# Mutations in an antibody Fv against quinol monooxygenase YgiN

Target, quinol monooxygenase YgiN from Bacteroidota: MIVYLTAVVKSKPGKSELLKSLLFELVSHSIKENACLQYELHQSSDDENVFIFHEEWASTEGLALHNSQPHLKAFVEKSAGILDGGFNIYKTNKIS

Starting Fv, numbered sequentially along each chain: VH: QVQLVQSGAEVKKPGASVKVSCKAFGYTSTTYHIHWVRQAPGQGLEWVGWIFPLLGTTNYAQKFQGRVTMTRDTSISTAYMELSRLRSDDTAVYYCARRVNRIGDELNRVYWGQGTMVTVSS VL: DIQMTQSPSSVSASVGDRVTIACRASQSVSISLNWYQQRPGKAPQLLIYAASSLLSGVPSRFSGSGSGTDFTLTINSLQPEDFATYYCQQNYGDPYTFGGGTKLEIK

Backbone model:
Amino acid sequence: MIVYLTAVVKSKPGKSELLKSLLFELVSHSIKENACLQYELHQSSDDENVFIFHEEWASTEGLALHNSQPHLKAFVEKSAGILDGGFNIYKTNKIS
Amino acid sequence: QVQLVQSGAEVKKPGASVKVSCKAFGYTSTTYHIHWVRQAPGQGLEWVGWIFPLLGTTNYAQKFQGRVTMTRDTSISTAYMELSRLRSDDTAVYYCARRVNRIGDELNRVYWGQGTMVTVSS
Amino acid sequence: DIQMTQSPSSVSASVGDRVTIACRASQSVSISLNWYQQRPGKAPQLLIYAASSLLSGVPSRFSGSGSGTDFTLTINSLQPEDFATYYCQQNYGDPYTFGGGTKLEIK
């Protein structure tokens, strides 16, 4: 069963370009995972510091593998100190 | 129909360079990597690297660092691999390949180019 | 780099036989392990992704199993078209790496 996620991440003021480059690297590695069906990154038009992922995963097991991947661990390590808070993750059902 | 079409066979001398192209048809999105894989005659498969067409970023196997350059032209859906300072052990068929995570109900389909024979001889 | 070791390097078998090919990774790749089939003169074709998931259109006589470092490809009733070379390949981390291949020959 497909897992639908929306993840929101925000940079500290003045750090949006640095965060964007780290997020691009995360997209590149994540889209290569067999279970990754969608991994789209959007930047808020109202707040340049806000980035939103729209993700689809083939299974809960596939998502668990993603969460343990070296590229996700590398992102967490490299983004330390530039995030305003953490990831806000919304696991959703598609209702339309 | 999704297809990758590669440029034709090349014969080169040691020390020269070769540039192989890989044109995508039927699926022109920039969001999936183009991988390059080579196979010397009678040998196994060897990963050379990938290019991420959206960003133009690359990753190369260490063996090829400093000799390989991968580029793309997104306006014509084409990726390129250039290998410089050729030597006889670079003689191989060079493939491009693209994995597409989902098309309809099909998951993880991999599309391969037809291969490009590169022969390096004096 | 993650090294992939296949065994055997070749196997001789008859139509109808059950064949098992092993692949071992030098470090854990979790389930990020793919199996390719290559017929002579052709590009490789994906059979199995994520250790055990059959690609659409691949016959059910093919199966994959394993996780971590040890993986197997099994062909339960060999057909004439199955005589080819088989490669494992990890996509857990860059650089992606292939096993050395297993050539399946008709006995």

All structures and binding effects described here are computed, and none is measured.

## VH H33V/R99K/N101F

Note on VH H33V/R99K/N101F: predicted binding falls sharply relative to the parent, here the starting Fv. In the parent, VH His33 hydrogen-bonds to target Ser28, VH Arg99 to the target backbone at Ile31 and Lys32, and VH Asn101 to that at Ile31 and Cys36. Valine and phenylalanine side chains cannot form such bonds, a plausible cost, although the variant cannot be placed reliably.

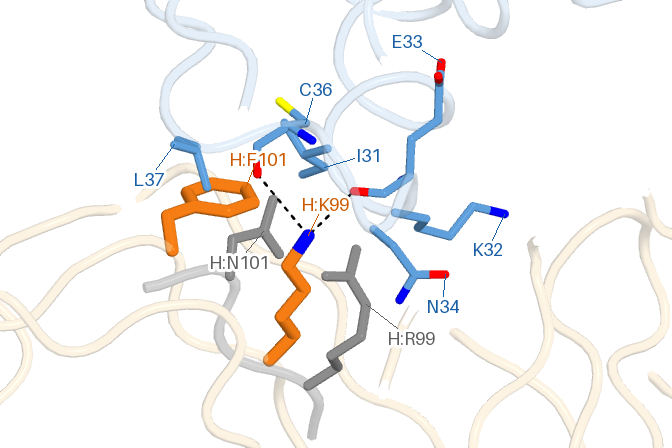
VH R99K/N101F near target Ile31, Lys32 and Cys36, with old side chains gray, new ones orange and target residues blue. Here and below, any dashes link polar atoms that lie close in one sampled model; only those that persist from model to model count as bonds in the text.

## VH R99D

The VH R99D variant is expected to lose much of the parent's affinity. Its binding geometry is uncertain, but aspartate is short, negative and unable to donate arginine's hydrogen bonds, so it probably suits the backbone carbonyls of target Ile31 and Lys32 poorly.

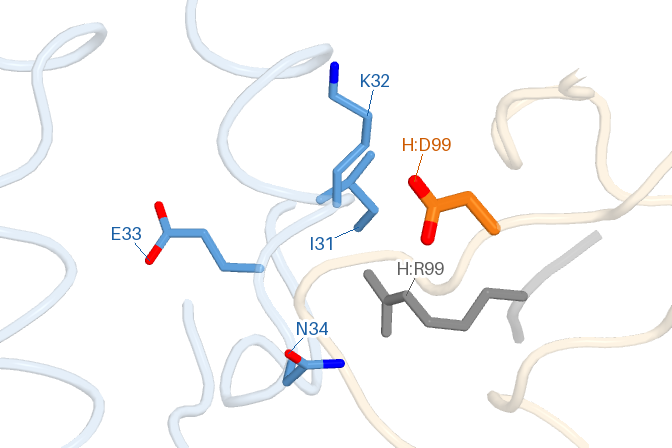
VH R99D, overlaid on the parent's pose, beside target Ile31 and Lys32.

## VH F52R/N108Q

The modelled effect of VH F52R/N108Q on binding is strongly detrimental. In the parent, VH Phe52 rests against target Ser28 and VH Asn108 hydrogen-bonds to target Asn34. A charge against the helix or an overlong amide could be responsible, but no dependable structure emerges.

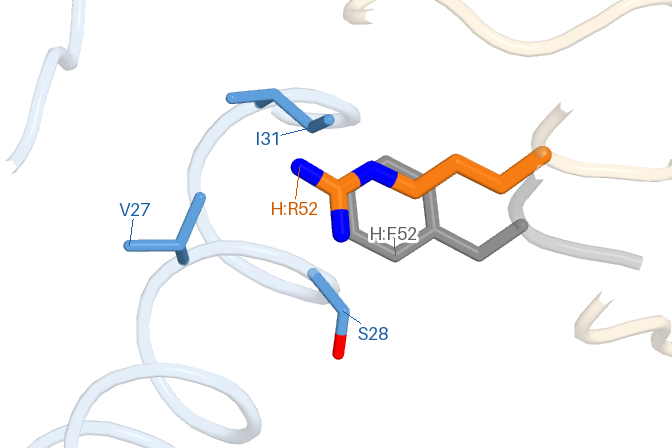
VH F52R with target Val27, Ser28 and Ile31.

## VH F52L and VL S32I/Y92F

Note on VH F52L with VL S32I/Y92F: predicted binding drops steeply. The design removes the ring lying on target Ser28, enlarges a serine that grazes target Leu65 and Gln69, and strips the hydroxyl from a tyrosine touching target Gln69 and Pro70. The new contacts are unresolved, and the three effects cannot be separated.

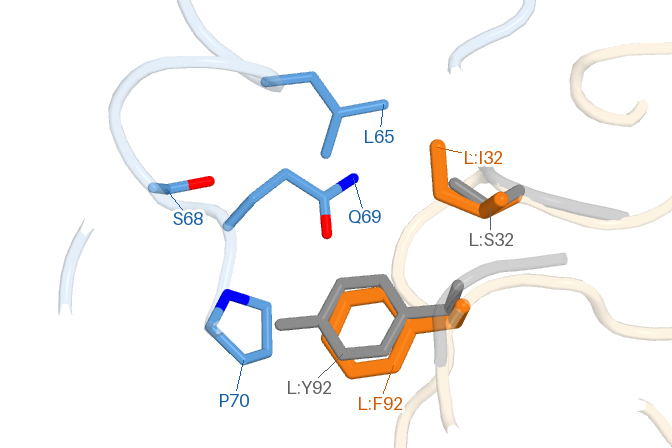
VL S32I/Y92F, overlaid on the parent's pose, near target Leu65, Gln69 and Pro70.

## VH H33W and VL Y96E

The variant carrying VH H33W and VL Y96E is predicted to bind far more weakly. VH His33 fits against target Ser28 and Lys32, while VL Tyr96 only brushes that lysine. Tryptophan may be too bulky here, and without a trustworthy pose there is no evidence that the glutamate pairs with the lysine.

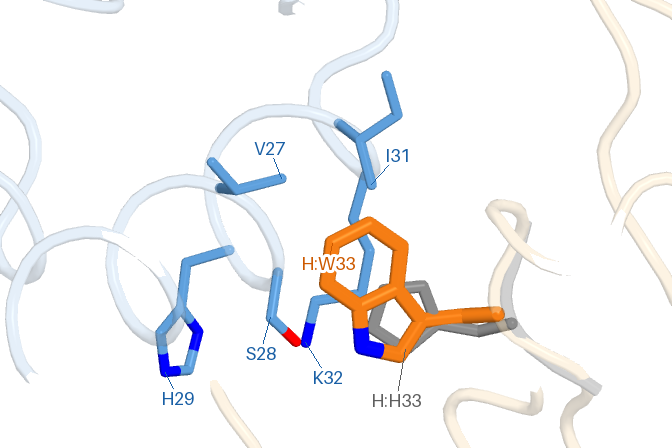
VH H33W, overlaid on the parent's pose, near target Ser28 and Lys32.

## VH F52Q

The computed effect of VH F52Q on binding is severely unfavorable. The variant's placement is unclear, but this single mutation isolates the importance of VH Phe52. A flexible, polar amide probably cannot replace the flat ring against the target helix at Ser28.

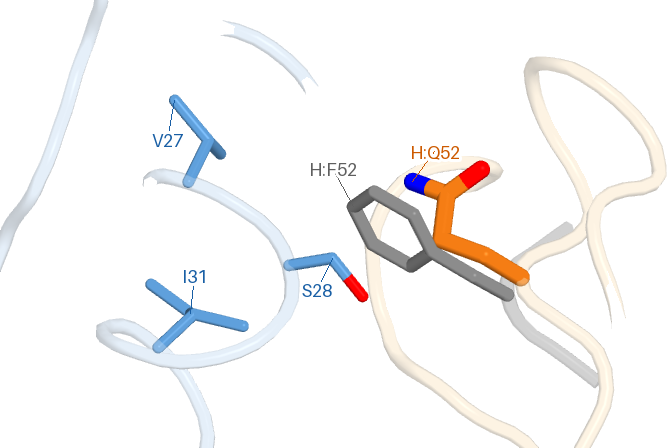
VH F52Q, overlaid on the parent's pose, with target Val27, Ser28 and Ile31.

## VH R99K and VL L55Q/P95V

Note on VH R99K with VL L55Q/P95V: predicted binding goes up, and this design becomes the parent. VH Lys99 gives up arginine's backbone hydrogen bonds and only skims target Ile31 and Lys32. Neither VL position contacts the target steadily, before or after.

Elsewhere, VH Phe52, Leu54 and Leu55 gain packing against target Val27, Phe24 and Glu25, respectively, while VH Asn101 and Asn108 lose some contact with target Cys36 and Asn34. Closer packing on the helix may outweigh these losses, but no single mutation can be credited.

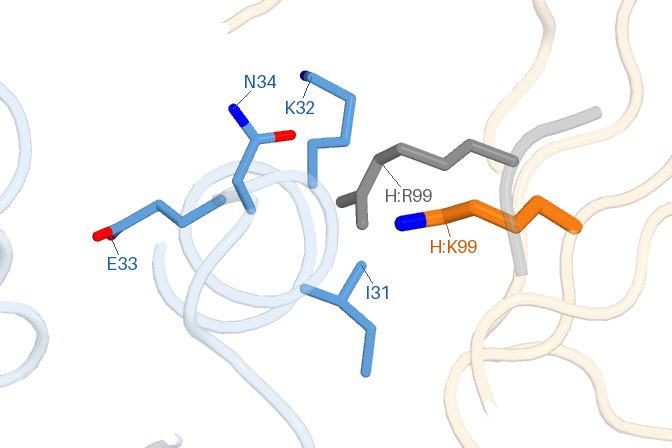
VH R99K beside target Ile31 and Lys32.

## VH N101Q and VL N91G

The variant with VH N101Q and VL N91G is expected to lose affinity. VH Gln101 abandons the backbone of target Ile31 and Cys36 for a glancing contact with target Glu40, and VL Gly91 loses the hydrogen bond to target Asn34. New contacts, including a bond from VH Lys99 to the target Cys36 backbone, apparently do not compensate.

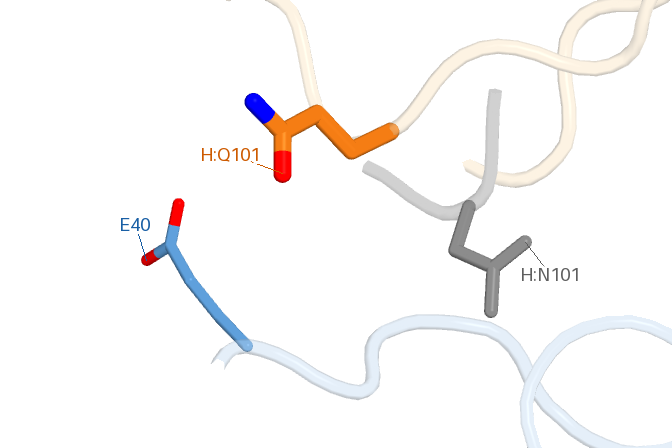
VH N101Q near target Glu40, with the parent superimposed on the new pose.

## VH N101E/R102N

The predicted effect of VH N101E/R102N on binding is highly detrimental. Beyond replacing the backbone-binding asparagine, it removes VH Arg102, which hydrogen-bonds to target Gln38 and forms a salt bridge with target Glu56. No reliable complex results, but a more negative loop probably suits that glutamate poorly.

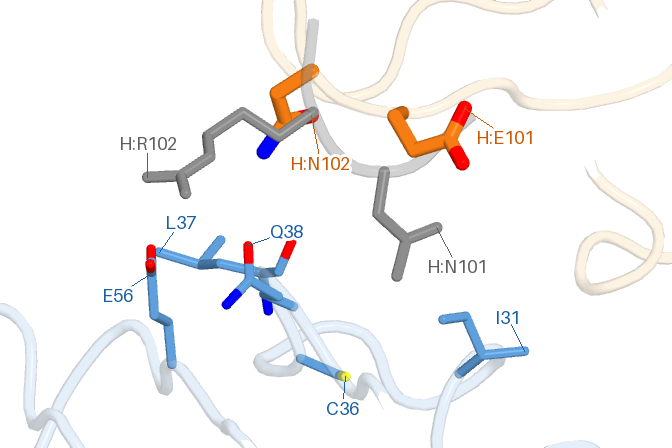
VH N101E/R102N, overlaid on the parent's pose, near target Cys36, Gln38 and Glu56.

## VH N101R/I103N

Note on VH N101R/I103N: computed binding goes far down. VH Arg101 lies against target Ile31 and Cys36 but lacks asparagine's hydrogen bonds to their backbone, suggesting that packing alone is insufficient. VH Tyr32 also loses contact with target Ile31. VH position 103 has no lasting target contact in either form, though it could influence loop shape.

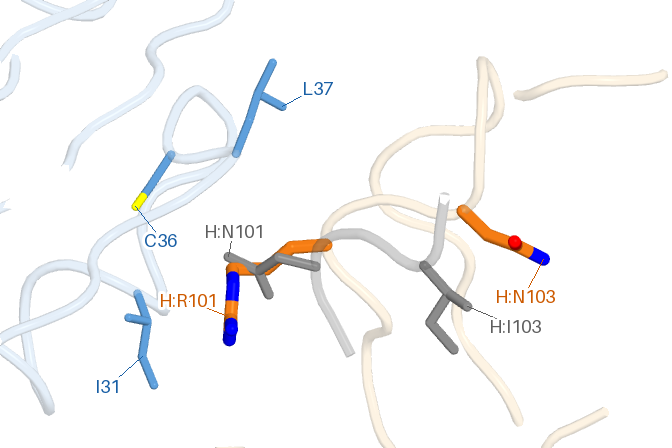
VH N101R/I103N with target Ile31, Cys36 and Leu37.

## VH L54V

The VH L54V variant is predicted to gain affinity and becomes the parent. Valine keeps leucine's contact with target Phe24, which VH Thr31 and Phe52 now also reach, and VH His33 adds packing against target Ile31. The shorter side chain may let its neighbors close around the target ring, offsetting losses such as the hydrogen bond from VL Asn91 to target Asn34.

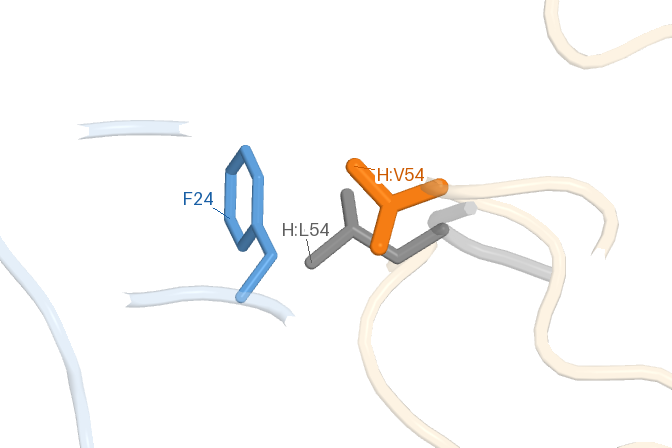
VH L54V beside target Phe24.

## VH V54L/N101Q

The modelled effect of VH V54L/N101Q is a large loss of binding. The restored leucine still touches target Phe24, but VH Thr31 and Phe52 no longer do. VH Gln101 packs against target Cys36 and Leu37 and keeps the backbone bond to target Ile31, yet loses the one to Cys36. Both side chains may be slightly too long.

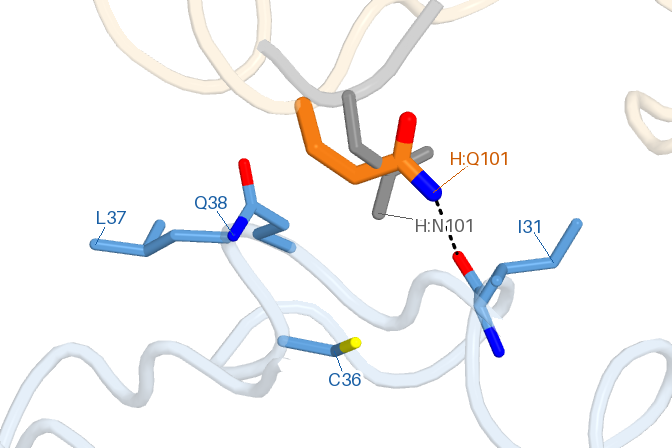
VH N101Q with target Ile31, Cys36 and Leu37.

## VL S53N/Y92L

Note on VL S53N/Y92L: predicted binding rises, and both mutations pass into the parent. Neither position holds a steady target contact before or after, VL Tyr92 having already lost its initial packing against target Gln69 and Pro70. The contacts do not explain this gain.

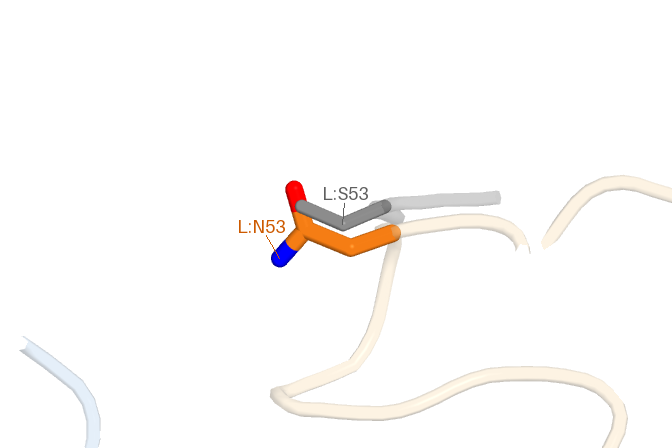
VL S53N, with no target residue near enough to be drawn.

## VH V54G and VL D94T/Y96R

The variant combining VH V54G with VL D94T/Y96R is expected to lose a great deal of affinity. Glycine hardly reaches target Phe24, and threonine removes the salt bridge from VL Asp94 to target Lys32. The Fv shifts, and VL Arg96 hydrogen-bonds to that lysine's backbone. The lost packing and charge pairing probably outweigh the new bonds.

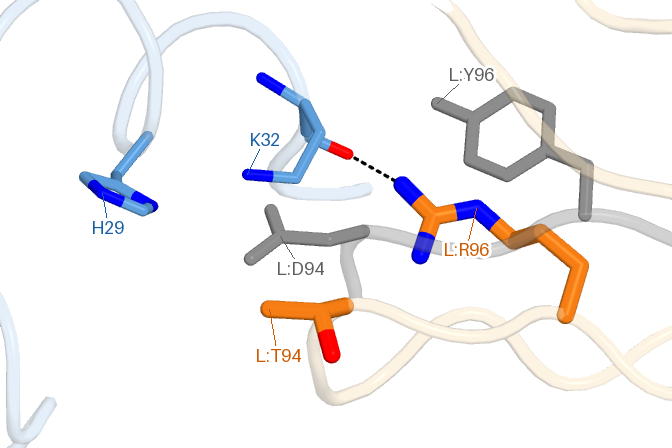
VL D94T/Y96R near target His29 and Lys32.

## VH L55Q and VL S32Y

The computed effect of VH L55Q with VL S32Y on binding is strongly unfavorable. VH Gln55 stays on target Phe24 but exchanges leucine's packing against target Glu25 for a backbone bond to target Ser21. VL Tyr32 loses serine's hydrogen bond to target Asn34 and makes only marginal contacts. Either change could account for the decline.

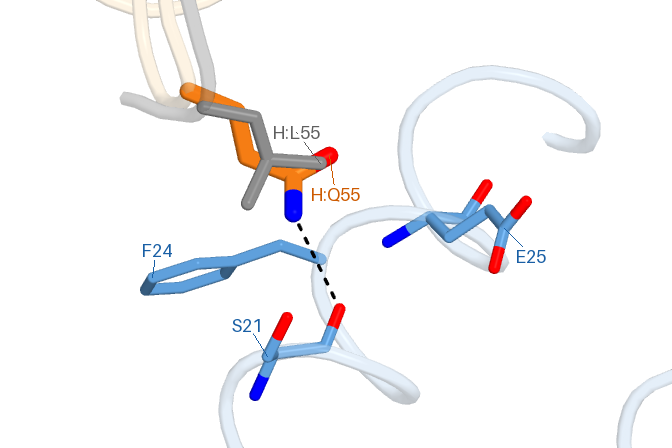
VH L55Q with target Ser21, Phe24 and Glu25.

## VH T31Y

Note on VH T31Y: predicted binding falls heavily. Tyrosine keeps threonine's contact with target Phe24 and adds target Val27, but VH Phe52 loses both, and VH Tyr32 leaves target Ile31. The larger ring appears to displace its neighbors, a cost that new contacts around target Lys32 do not repay.

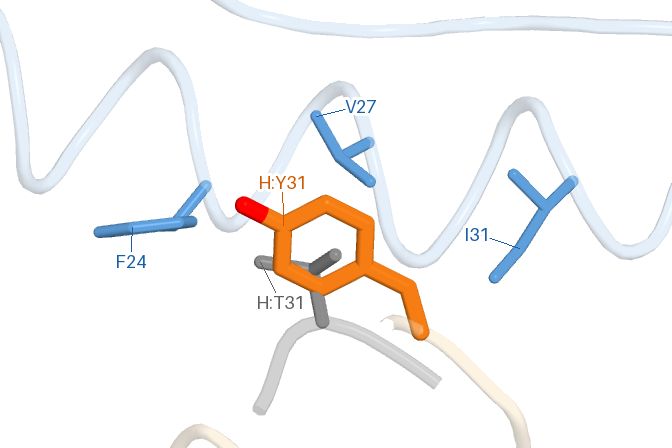
VH T31Y with target Phe24, Val27 and Ile31.

## Final design and interface preferences

The best design carries VH L54V/R99K and VL S53N/L55Q/Y92L/P95V. It is predicted to bind far better than the starting Fv, with a confidently modelled interface.

Final sequence: VH: QVQLVQSGAEVKKPGASVKVSCKAFGYTSTTYHIHWVRQAPGQGLEWVGWIFPVLGTTNYAQKFQGRVTMTRDTSISTAYMELSRLRSDDTAVYYCARKVNRIGDELNRVYWGQGTMVTVSS VL: DIQMTQSPSSVSASVGDRVTIACRASQSVSISLNWYQQRPGKAPQLLIYAASNLQSGVPSRFSGSGSGTDFTLTINSLQPEDFATYYCQQNLGDVYTFGGGTKLEIK

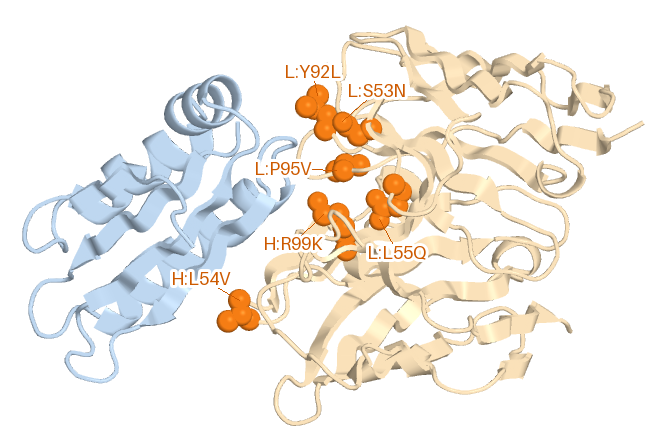
The final complex, with the target pale blue, the Fv pale orange and side chains that differ from the start as orange spheres.

The predictions favor closely fitted, largely nonpolar packing along the target helix from Phe24 to Ile31. Single mutations support phenylalanine at VH 52, compact valine at VH 54 and threonine over a bulky ring at VH 31. Contacts and combined mutations suggest also keeping VH Tyr32, VH Leu55 and the hydrogen bond from VH His33 to target Ser28.

Beyond this patch, they favor short polar side chains, with VH Asn101 on the backbone of target Ile31 and Cys36 and VL Ser32 on target Asn34, while VH Leu107 covers target Leu37. Complementary charges pair VH Arg102 with target Glu56 and VL Asp94 with target Lys32. These preferences are less certain, since none is tested alone.

The models disfavor an acid at VH 99, where lysine is accommodated, as well as polar replacements for VH Phe52 and added bulk at VH 31 or 33. Every design that lengthens VH Asn101 or removes either salt bridge is also predicted to bind more weakly.